# Fitting two helices to a crp-type domain

A methionine on one of the target's helices lends its flexible, oily side chain to the binding site. The target is an HTH crp-type domain-containing protein from Bacillales, and the binder is a 74-residue, two-helix minibinder.

Target sequence: MKKGMVDTSVELKELLSIRHIVKTYNKDSYLFQEGDPIKGIYFIRTGKVQIGKVTPEGRELTLRICGRNQFVGEFTLFAESAKYMLDAKVMEDVECIKISVDDLEEELTHNAKLAVSFMKWMGINHQKTQTKFRDLLLHGKKGALYSTLIRMTNSYGVPNEKGTMIDMTLTNQELANFCGMTREVVNRLLSDLKKQNILSTVDGKMLIHDLDYLKDEINCENCPIAFCKID

Starting binder: EFEELEEILKKFNKELDKLLKEGEEMLKKGEENKDDDEKAEKEAKYLMKAYEKLLKMMDEIILEYLFEFLRKRR

In silico complex, binder last:
């Protein structure tokens, strides 16, 4: 919980005092889609948003799932004809603050300290993308699934006596999109983990019984030192 | 292939760090001069544009490599 607050830097709280509007979005709608003109940046107050992209072959890839106290949007400030590169799909009904590009540019132009803080925040978001990319590539299909499950426990995990419950309902197709593989492969790998009692499904949510097994399968002793630094 | 991408990303990360340090130095000098002229605002805008452009280029490269890799993973 407190790590999420630290990820939203104190310096960036000033963005919330910029002129804005409050908007609501229903599940399965979009804050924006790839190709839309960039109109602003969003700050999520409640709900969850999936950030992703569709490949030319029609396969979906999910890069992140953002929730409360996180900014969502792409940054092409001070540029003409900028368009979103990714989709932002609503997973759980959203209430958010929307700050227009014009208002954001105006504030950043007259507040160099905030502009530098915004640069730092953009850099942090890029690091999240870069580390996700490395996780998907390093250890085959098992590594892609296991690293995704570990990230999910870090973001949305709730500990209990039997392990760590991922406090999020995902279909196997949605999980497959997150791992960059087919639903059939995800189903097979999940079945194998269930047979080993590494995880189970409780009320439509995954309960990770043995998180150390997942980490050990992709830990630094079996992977490049660069991967260990990502954790 | 992957090693080439990592070298490219290292170079881009170095450039990102340089731009961010320039922004921090700009803030330090602005506090000393206390001059709110258009010069400081133009420098901030320039740094933000350069930084943002570099980040977007890196994300595009990463996504292209990722999609190509996933297409080959059958």
């Amino acid at each position: 919980m407190k790590k999420g607050m630290v990820d939203t830097s104190v310096e960036l709280k000033e963005l919330l005092s910029i002129r804005h509007i409050v908007k609501t979005y229903n599940k399965d709608s979009y804050l924006f889609q790839e190709g839309d003109p960039i109109k602003g940046i969003y700050f999520i107050r409640t709900g969850k948003v999936q950030i992703g992209k569709v490949t030319p072959e029609g396969r979906e890839l999910t890069l992140r799932i953002c929730g409360r106290n996180q900014f969502v949007g792409e940054f092409t400030l001070f540029a003409e004809s900028a368009k979103y590169m990714l989709d932002a799909k609503v997973m759980e009904d959203v209430e958010c603050i929307k700050i227009s590009v014009d208002d954001l540019e105006e504030e950043l132009t007259h507040n160099a300290k905030l502009a530098v803080s915004f640069m730092k925040w953009m850099g942090i978001n890029h690091q999240k993308t870069q580390t996700k990319f490395r996780d998907l590539l390093l250890h085959g299909k098992k590594g892609a699934l296991y690293s995704t499950l570990i990230r999910m426990t870090n973001s949305y995990g709730v500990p209990n006596e039997k392990g760590t419950m991922i406090d999020m309902t995902l279909t196997n197709q949605e999980l497959a999109n997150f791992c960059g593989m087919t639903r059939e492969v995800v189903n097979r790998l999940l079945s194998d983990l269930k047979k080993q009692n590494i995880l189970s499904t409780v009320d439509g949510k995954m309960l990770i019984h043995d998180l150390d097994y997942l980490k050990d399968e992709i830990n630094c002793e079996n992977c490049p030192i660069a991967f260990c630094k990502i954790d | 292939e992957f090693e080439e991408l990592e070298e490219i990303l290292k170079k881009f990360n170095k450039e990102l760090d340089k731009l961010l340090k320039e922004g921090e130095e700009m803030l330090k000098k602005g506090e000393e001069n206390k001059d709110d002229d258009e010069k400081a605002e133009k420098e901030a805008k320039y740094l933000m544009k350069a930084y943002e452009k570099l980040l977007k280029m890196m994300d595009e490269i990463i996504l292209e490599y990722l999609f190509e890799f996933l297409r080959k993973r059958r």

All structures and outcomes here are computed, and none has been confirmed by experiment. Each trial makes swaps in the parent sequence, the best binder so far, and is compared with it.

## L5→N, E6→D, L9→V, L20→H

After these first-helix swaps, how well does the binder bind?

Prediction: Probably far less well. In the parent sequence, L5 and L20 cover the target's F133 and M119, E6 pairs with its R134, and L9 grazes its Q130. The variant cannot be placed reliably, so its contacts are unknown. Making two oily anchors polar may be costly.

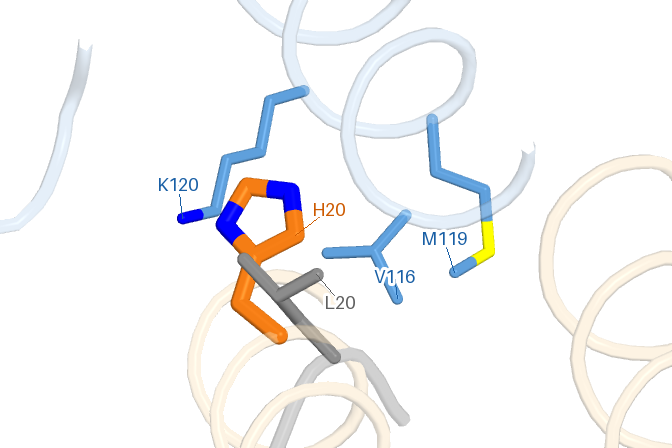
Binder swap L20→H by target V116, M119 and K120, with the old side chain gray, the new orange and target residues blue. Each close-up shows one of several predicted models, with close polar atoms joined by dashes; the description keeps to bonds found in a majority of the models.

## N13→T

Is binding preserved, improved or reduced following N13→T?

Prediction: Reduced. N13, on the first helix, brushes the target's H126, Q127 and Q130; threonine brushes only Q130. The branched side chain may reach this polar patch less easily.

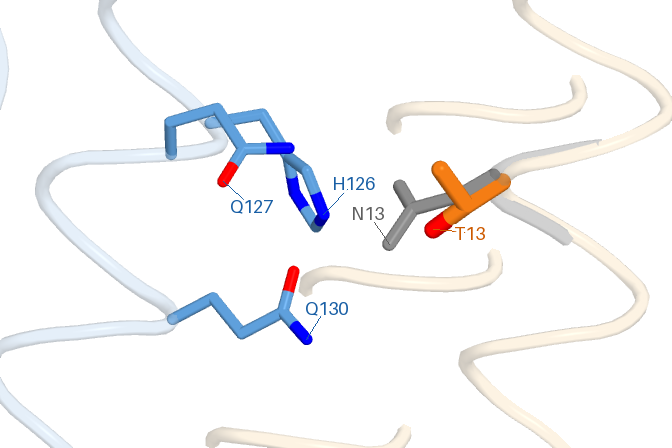
N13→T beside target H126, Q127 and Q130.

## E52→S

How does E52→S compare with the parent sequence?

Prediction: It probably outperforms it by far. Glutamate, midway along the second helix, lies against the target's F75–L77 loop and hydrogen-bonds to its backbone. Serine keeps the bond to L77 and adds contact with target M122, while binder K56 gains a salt bridge to target E74. A small, neutral hydroxyl plausibly fits here without burying a charge. This swap is carried forward.

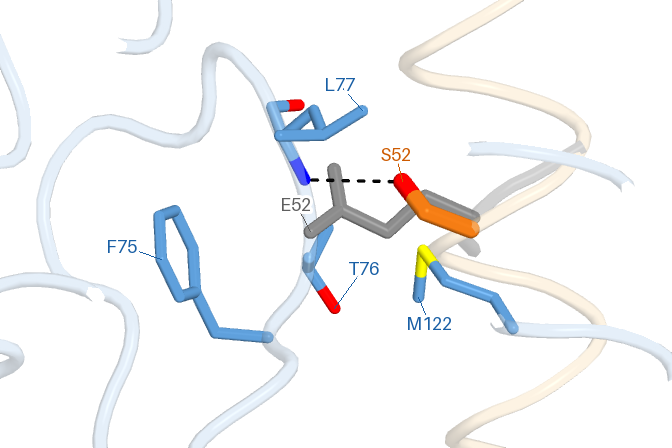
E52→S beside target F75, T76, L77 and M122.

## K56→R

How would K56→R change engagement with the target?

Prediction: It leaves engagement about unchanged. Lysine's bridge to target E74 gives way to arginine's contact with target M85 and a hydrogen bond to the K83 backbone. The exchange seems even, and lysine stays.

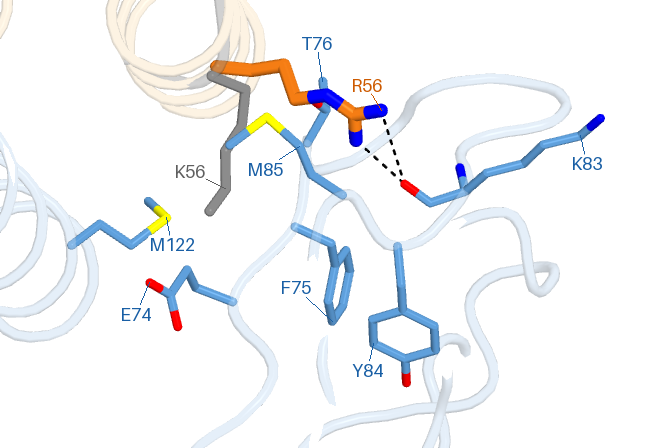
K56→R near target E74, K83 and M85.

## E6→D, K45→R, M58→F, R71→L

Which word describes the binding consequence of these swaps?

Prediction: Decline. The shorter D6 loses the bridge to target R134, and binder F2 leaves target F133. R45 and F58 keep their predecessors' partners, while L71 settles against target E57. No single swap can be blamed.

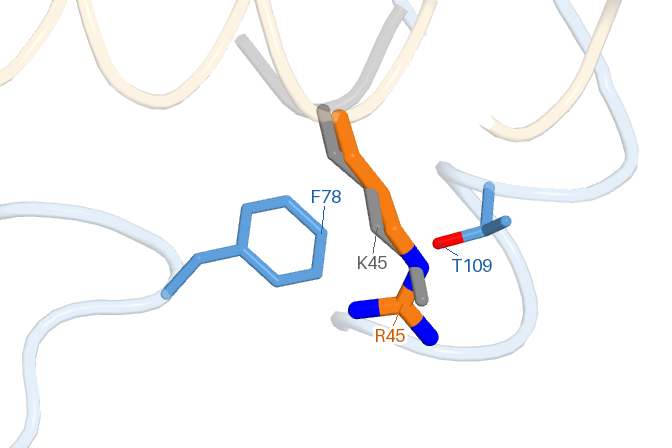
K45→R beside target F78 and T109.

## E41→P, L63→F, L70→W, R73→N

After these second-helix swaps, how well does the binder bind?

Prediction: Probably about as well as before. Binder F63 adds the target's K53 and L86, and W70 adds its T55. However, P41 loses a hydrogen bond to target H110, and N73 loses one to the backbone of target L136. Gains may offset losses; nothing is carried forward.

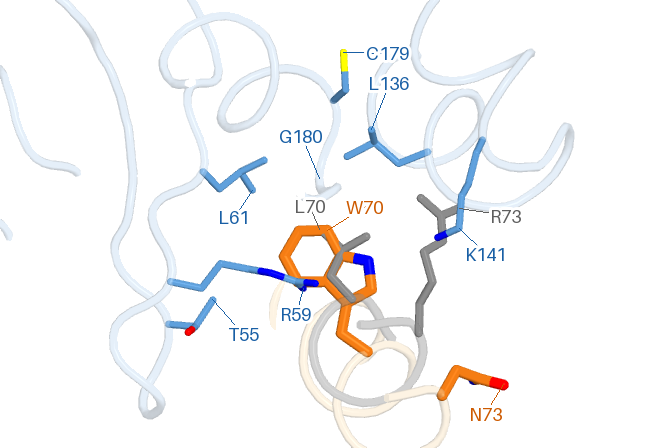
L70→W and R73→N near target T55, R59, L61, L136 and G180.

## E6→Y, L20→W, D59→T, Y65→W

Is binding preserved, improved or reduced following these swaps?

Prediction: Greatly reduced. W20 adds target V116, but the binder's salt bridges from positions 6 and 24 disappear. T59 still hydrogen-bonds to target H126, while W65 loses target L137. The bulky rings may disturb how the helices sit.

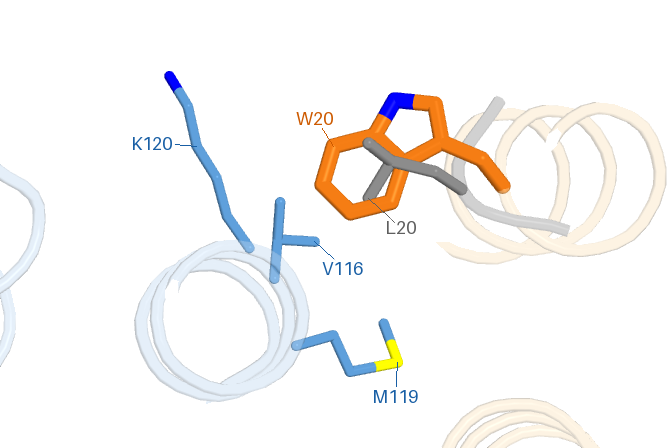
L20→W beside target V116, M119 and K120.

## E6→Q, D59→E, E60→Q, Y65→W

How does this variant compare with the parent sequence?

Prediction: It probably underperforms it. Q6 cannot form a salt bridge to target R134, E59 loses target H126, and W65 again loses target L137. Q60's closer contact with target M85 apparently does not compensate.

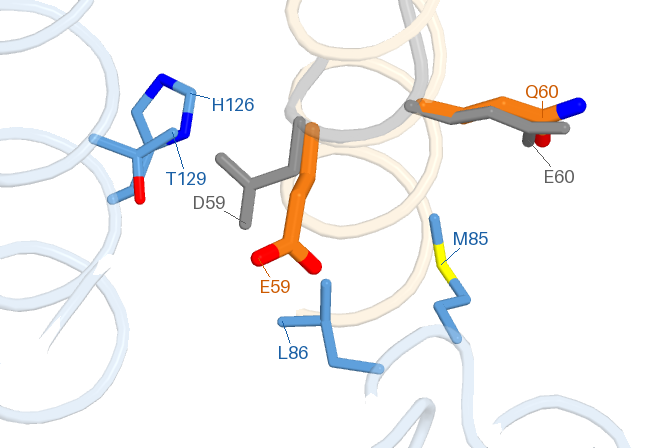
D59→E and E60→Q near target M85 and H126.

## M48→F, L55→Y, K56→Y, R73→Q

How would these swaps change engagement?

Prediction: They weaken it greatly. Binder M48 occupies an oily pocket formed by the target's L77, F78, L108, A115 and M119. Phenylalanine loses L77, perhaps because a rigid ring fits poorly. Y55 also loses target G123, Y56 trades the E74 bridge for target M85, and Q73 has no stable partner.

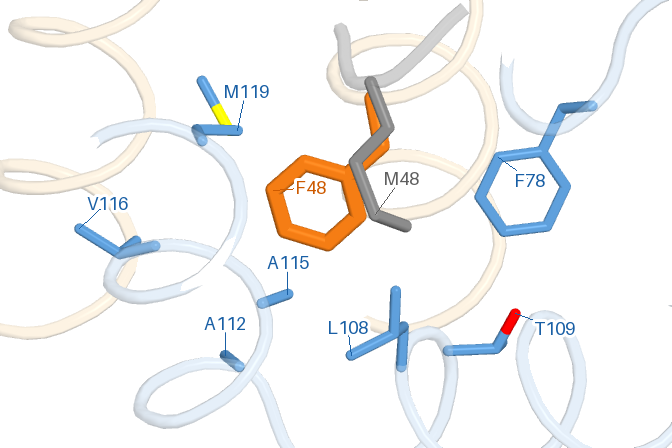
M48→F among target F78, L108, A115 and M119.

## L9→A, L19→Q, Y51→N, F69→Y

Which word sums up the effect on binding?

Prediction: Decline, and a steep one. Binder Y51 hydrogen-bonds to the backbone of target M119; the shorter asparagine does not. Binder L20 and M48 also leave M119, suggesting that this patch loosens. Contacts at the other swapped positions change little.

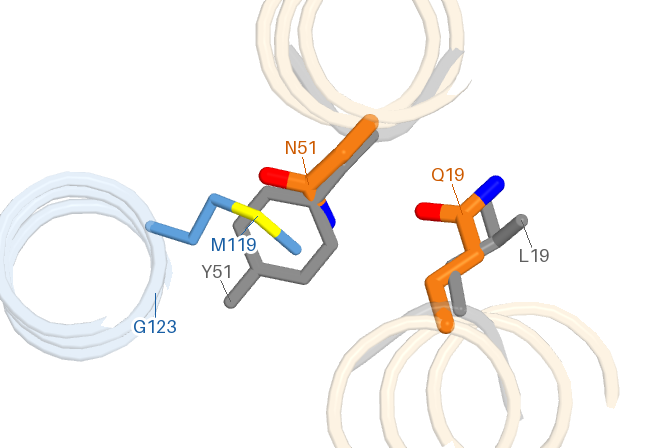
Y51→N and L19→Q near target M119 and G123.

## M48→H, K53→T, E60→Y, L70→Q

After these swaps, how well does the binder bind?

Prediction: Probably far less well. H48 hydrogen-bonds to the backbone of target A115 but loses L108, and a polar ring may suit this oily pocket poorly. Q70 loses the target's R59 and L61. Binder T53 still only grazes target T76, while Y60 rests on target M85.

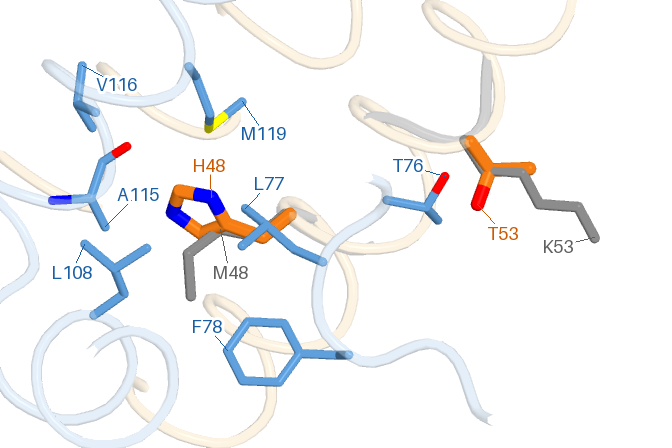
M48→H and K53→T near target T76, L77, L108 and A115.

## K45→S

Is binding preserved, improved or reduced following K45→S?

Prediction: Reduced. Lysine, early in the second helix, spans the target's F78 and T109; serine reaches only F78. Lysine's long carbon chain probably supplies useful packing.

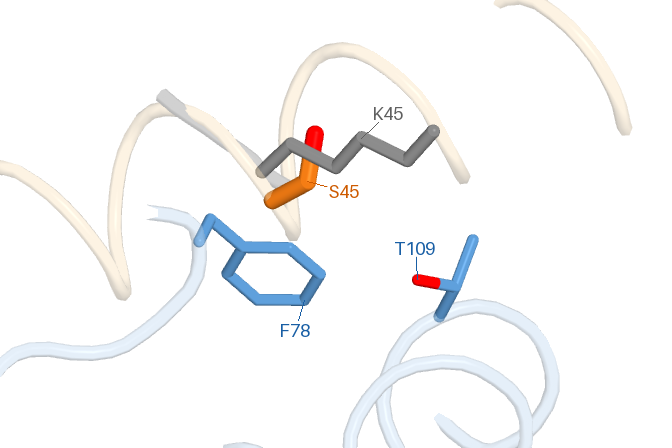
K45→S beside target F78 and T109.

## F2→Y, L20→G, S52→G, Y65→F

How does this variant fare against the parent sequence?

Prediction: It probably falls far short. G20 abandons the target's M119 and K120, and G52 keeps only a backbone hydrogen bond to its T76. Y2 loses target L138, and F65 loses target L137. Besides removing packing, the glycines may destabilize both helices.

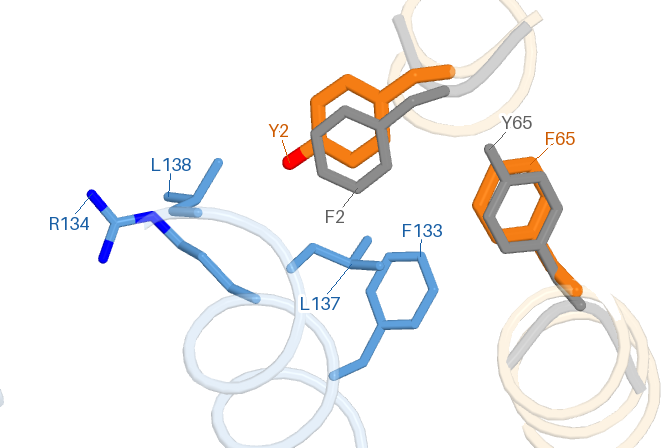
F2→Y and Y65→F near target F133, L137 and L138.

## L27→R, L47→R, M48→T, D59→S

How would these swaps change engagement?

Prediction: They weaken it greatly. T48 retains only the target's L77 and F78, apparently underfilling the pocket, and S59 loses target H126. R27 keeps leucine's partners, while R47 brings a charged side chain against the oily target M119.

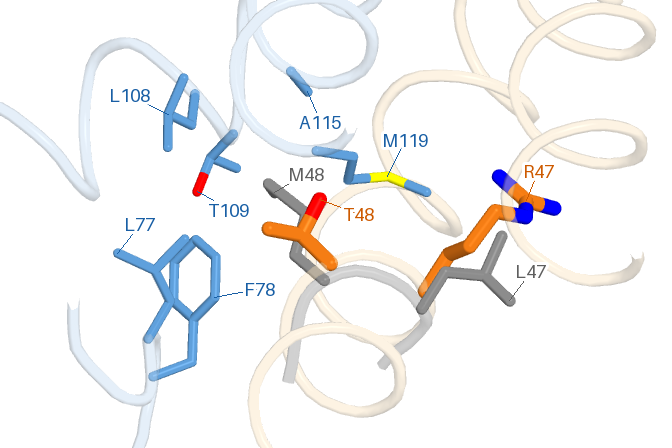
M48→T and L47→R near target L77, F78 and M119.

## E41→A, M48→L, D59→E, L63→F

Which word describes the binding consequence here?

Prediction: Improvement. L48 keeps all of methionine's pocket partners, and binder F63 extends from the target's L63 to its K53 and L86. E59 holds the hydrogen bond to target H126, while A41 gives up the one to H110. Good oily packing may explain the gain, but D59→E and L63→F also appear in earlier variants that do not improve, and no swap is isolated. All four are carried forward.

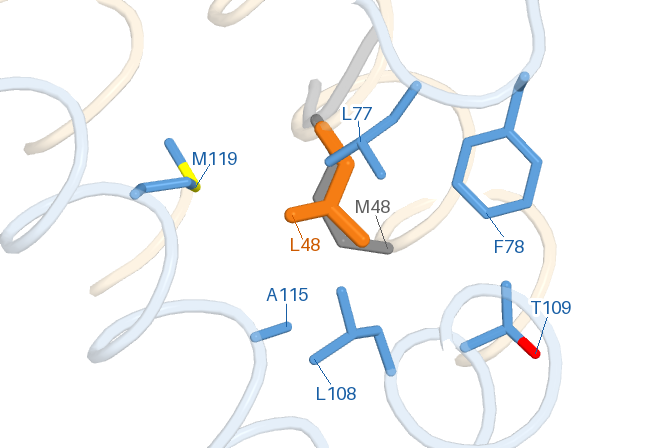
M48→L among target L77, F78, L108, A115 and M119.

## E6→K, L9→V, L70→F, R74→Y

After these swaps, how well does the binder bind?

Prediction: Probably about as well as before. Y74, at the binder's tail, removes a positive charge near target R59 and hydrogen-bonds to the target's G180–T182 backbone. F70 adds target L61 and V9 keeps target Q130, but K6 loses the R134 bridge. These effects may cancel, and the parent sequence stays.

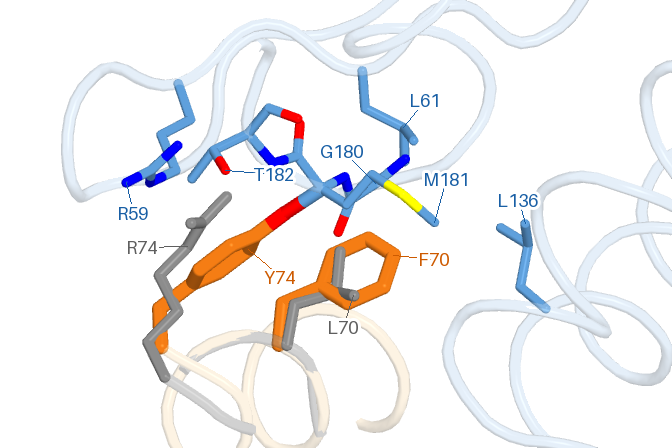
R74→Y and L70→F near target R59, L61 and G180–T182.

## K56→F, E60→A, F67→L, R71→T

Is binding preserved, improved or reduced following these swaps?

Prediction: Preserved. F56 spreads from target M85 onto E74–T76 and M122, and T71 hydrogen-bonds to target E57. The smaller L67 loses the target's T55 and P56, while A60 still only skims M85. The new contacts bring no net gain, and the swaps are dropped.

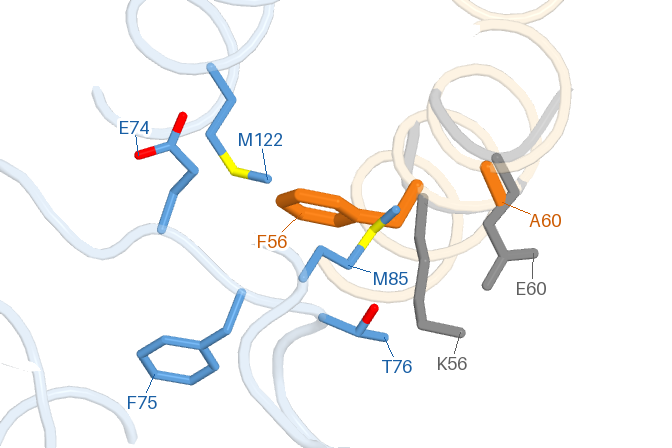
K56→F and E60→A near target E74–T76, M85 and M122.

## What the target wants

The best design combines E52→S with E41→A, M48→L, D59→E and L63→F. It has a confidently modelled interface and is predicted to bind far better than the starting binder.

Final binder: EFEELEEILKKFNKELDKLLKEGEEMLKKGEENKDDDEKAAKEAKYLLKAYSKLLKMMEEIIFEYLFEFLRKRR

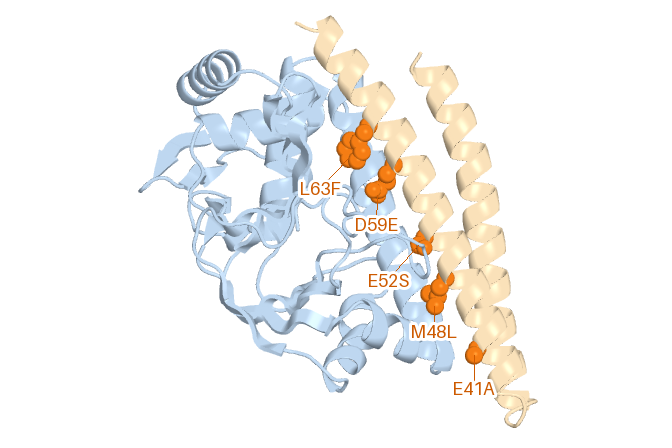
The whole final complex, with the target pale blue, the binder pale orange and changed side chains as orange spheres.

The predictions favor serine over glutamate at binder position 52, against the target's T76–L77 backbone. Single swaps also favor keeping a long side chain at 45 and asparagine at 13, while 56 accepts lysine or arginine.

Evidence from grouped swaps is less certain. It favors leucine or methionine at 48 in the oily pocket, with binder L20 and Y51 around target M119, and an acidic residue at 59 that hydrogen-bonds to target H126. The final model also uses binder F2, L5, I62, Y65, L66 and F69 to cover the target's hydrophobic F133–L138 stretch, and binder F63 and F67 to cover its strands. The salt bridge from binder E6 may help, but one variant holds level without it.

What should a designer avoid? The predictions argue against rings or small polar residues at 48, against histidine, tryptophan or glycine at 20, and against assuming that extra contacts always mean tighter binding.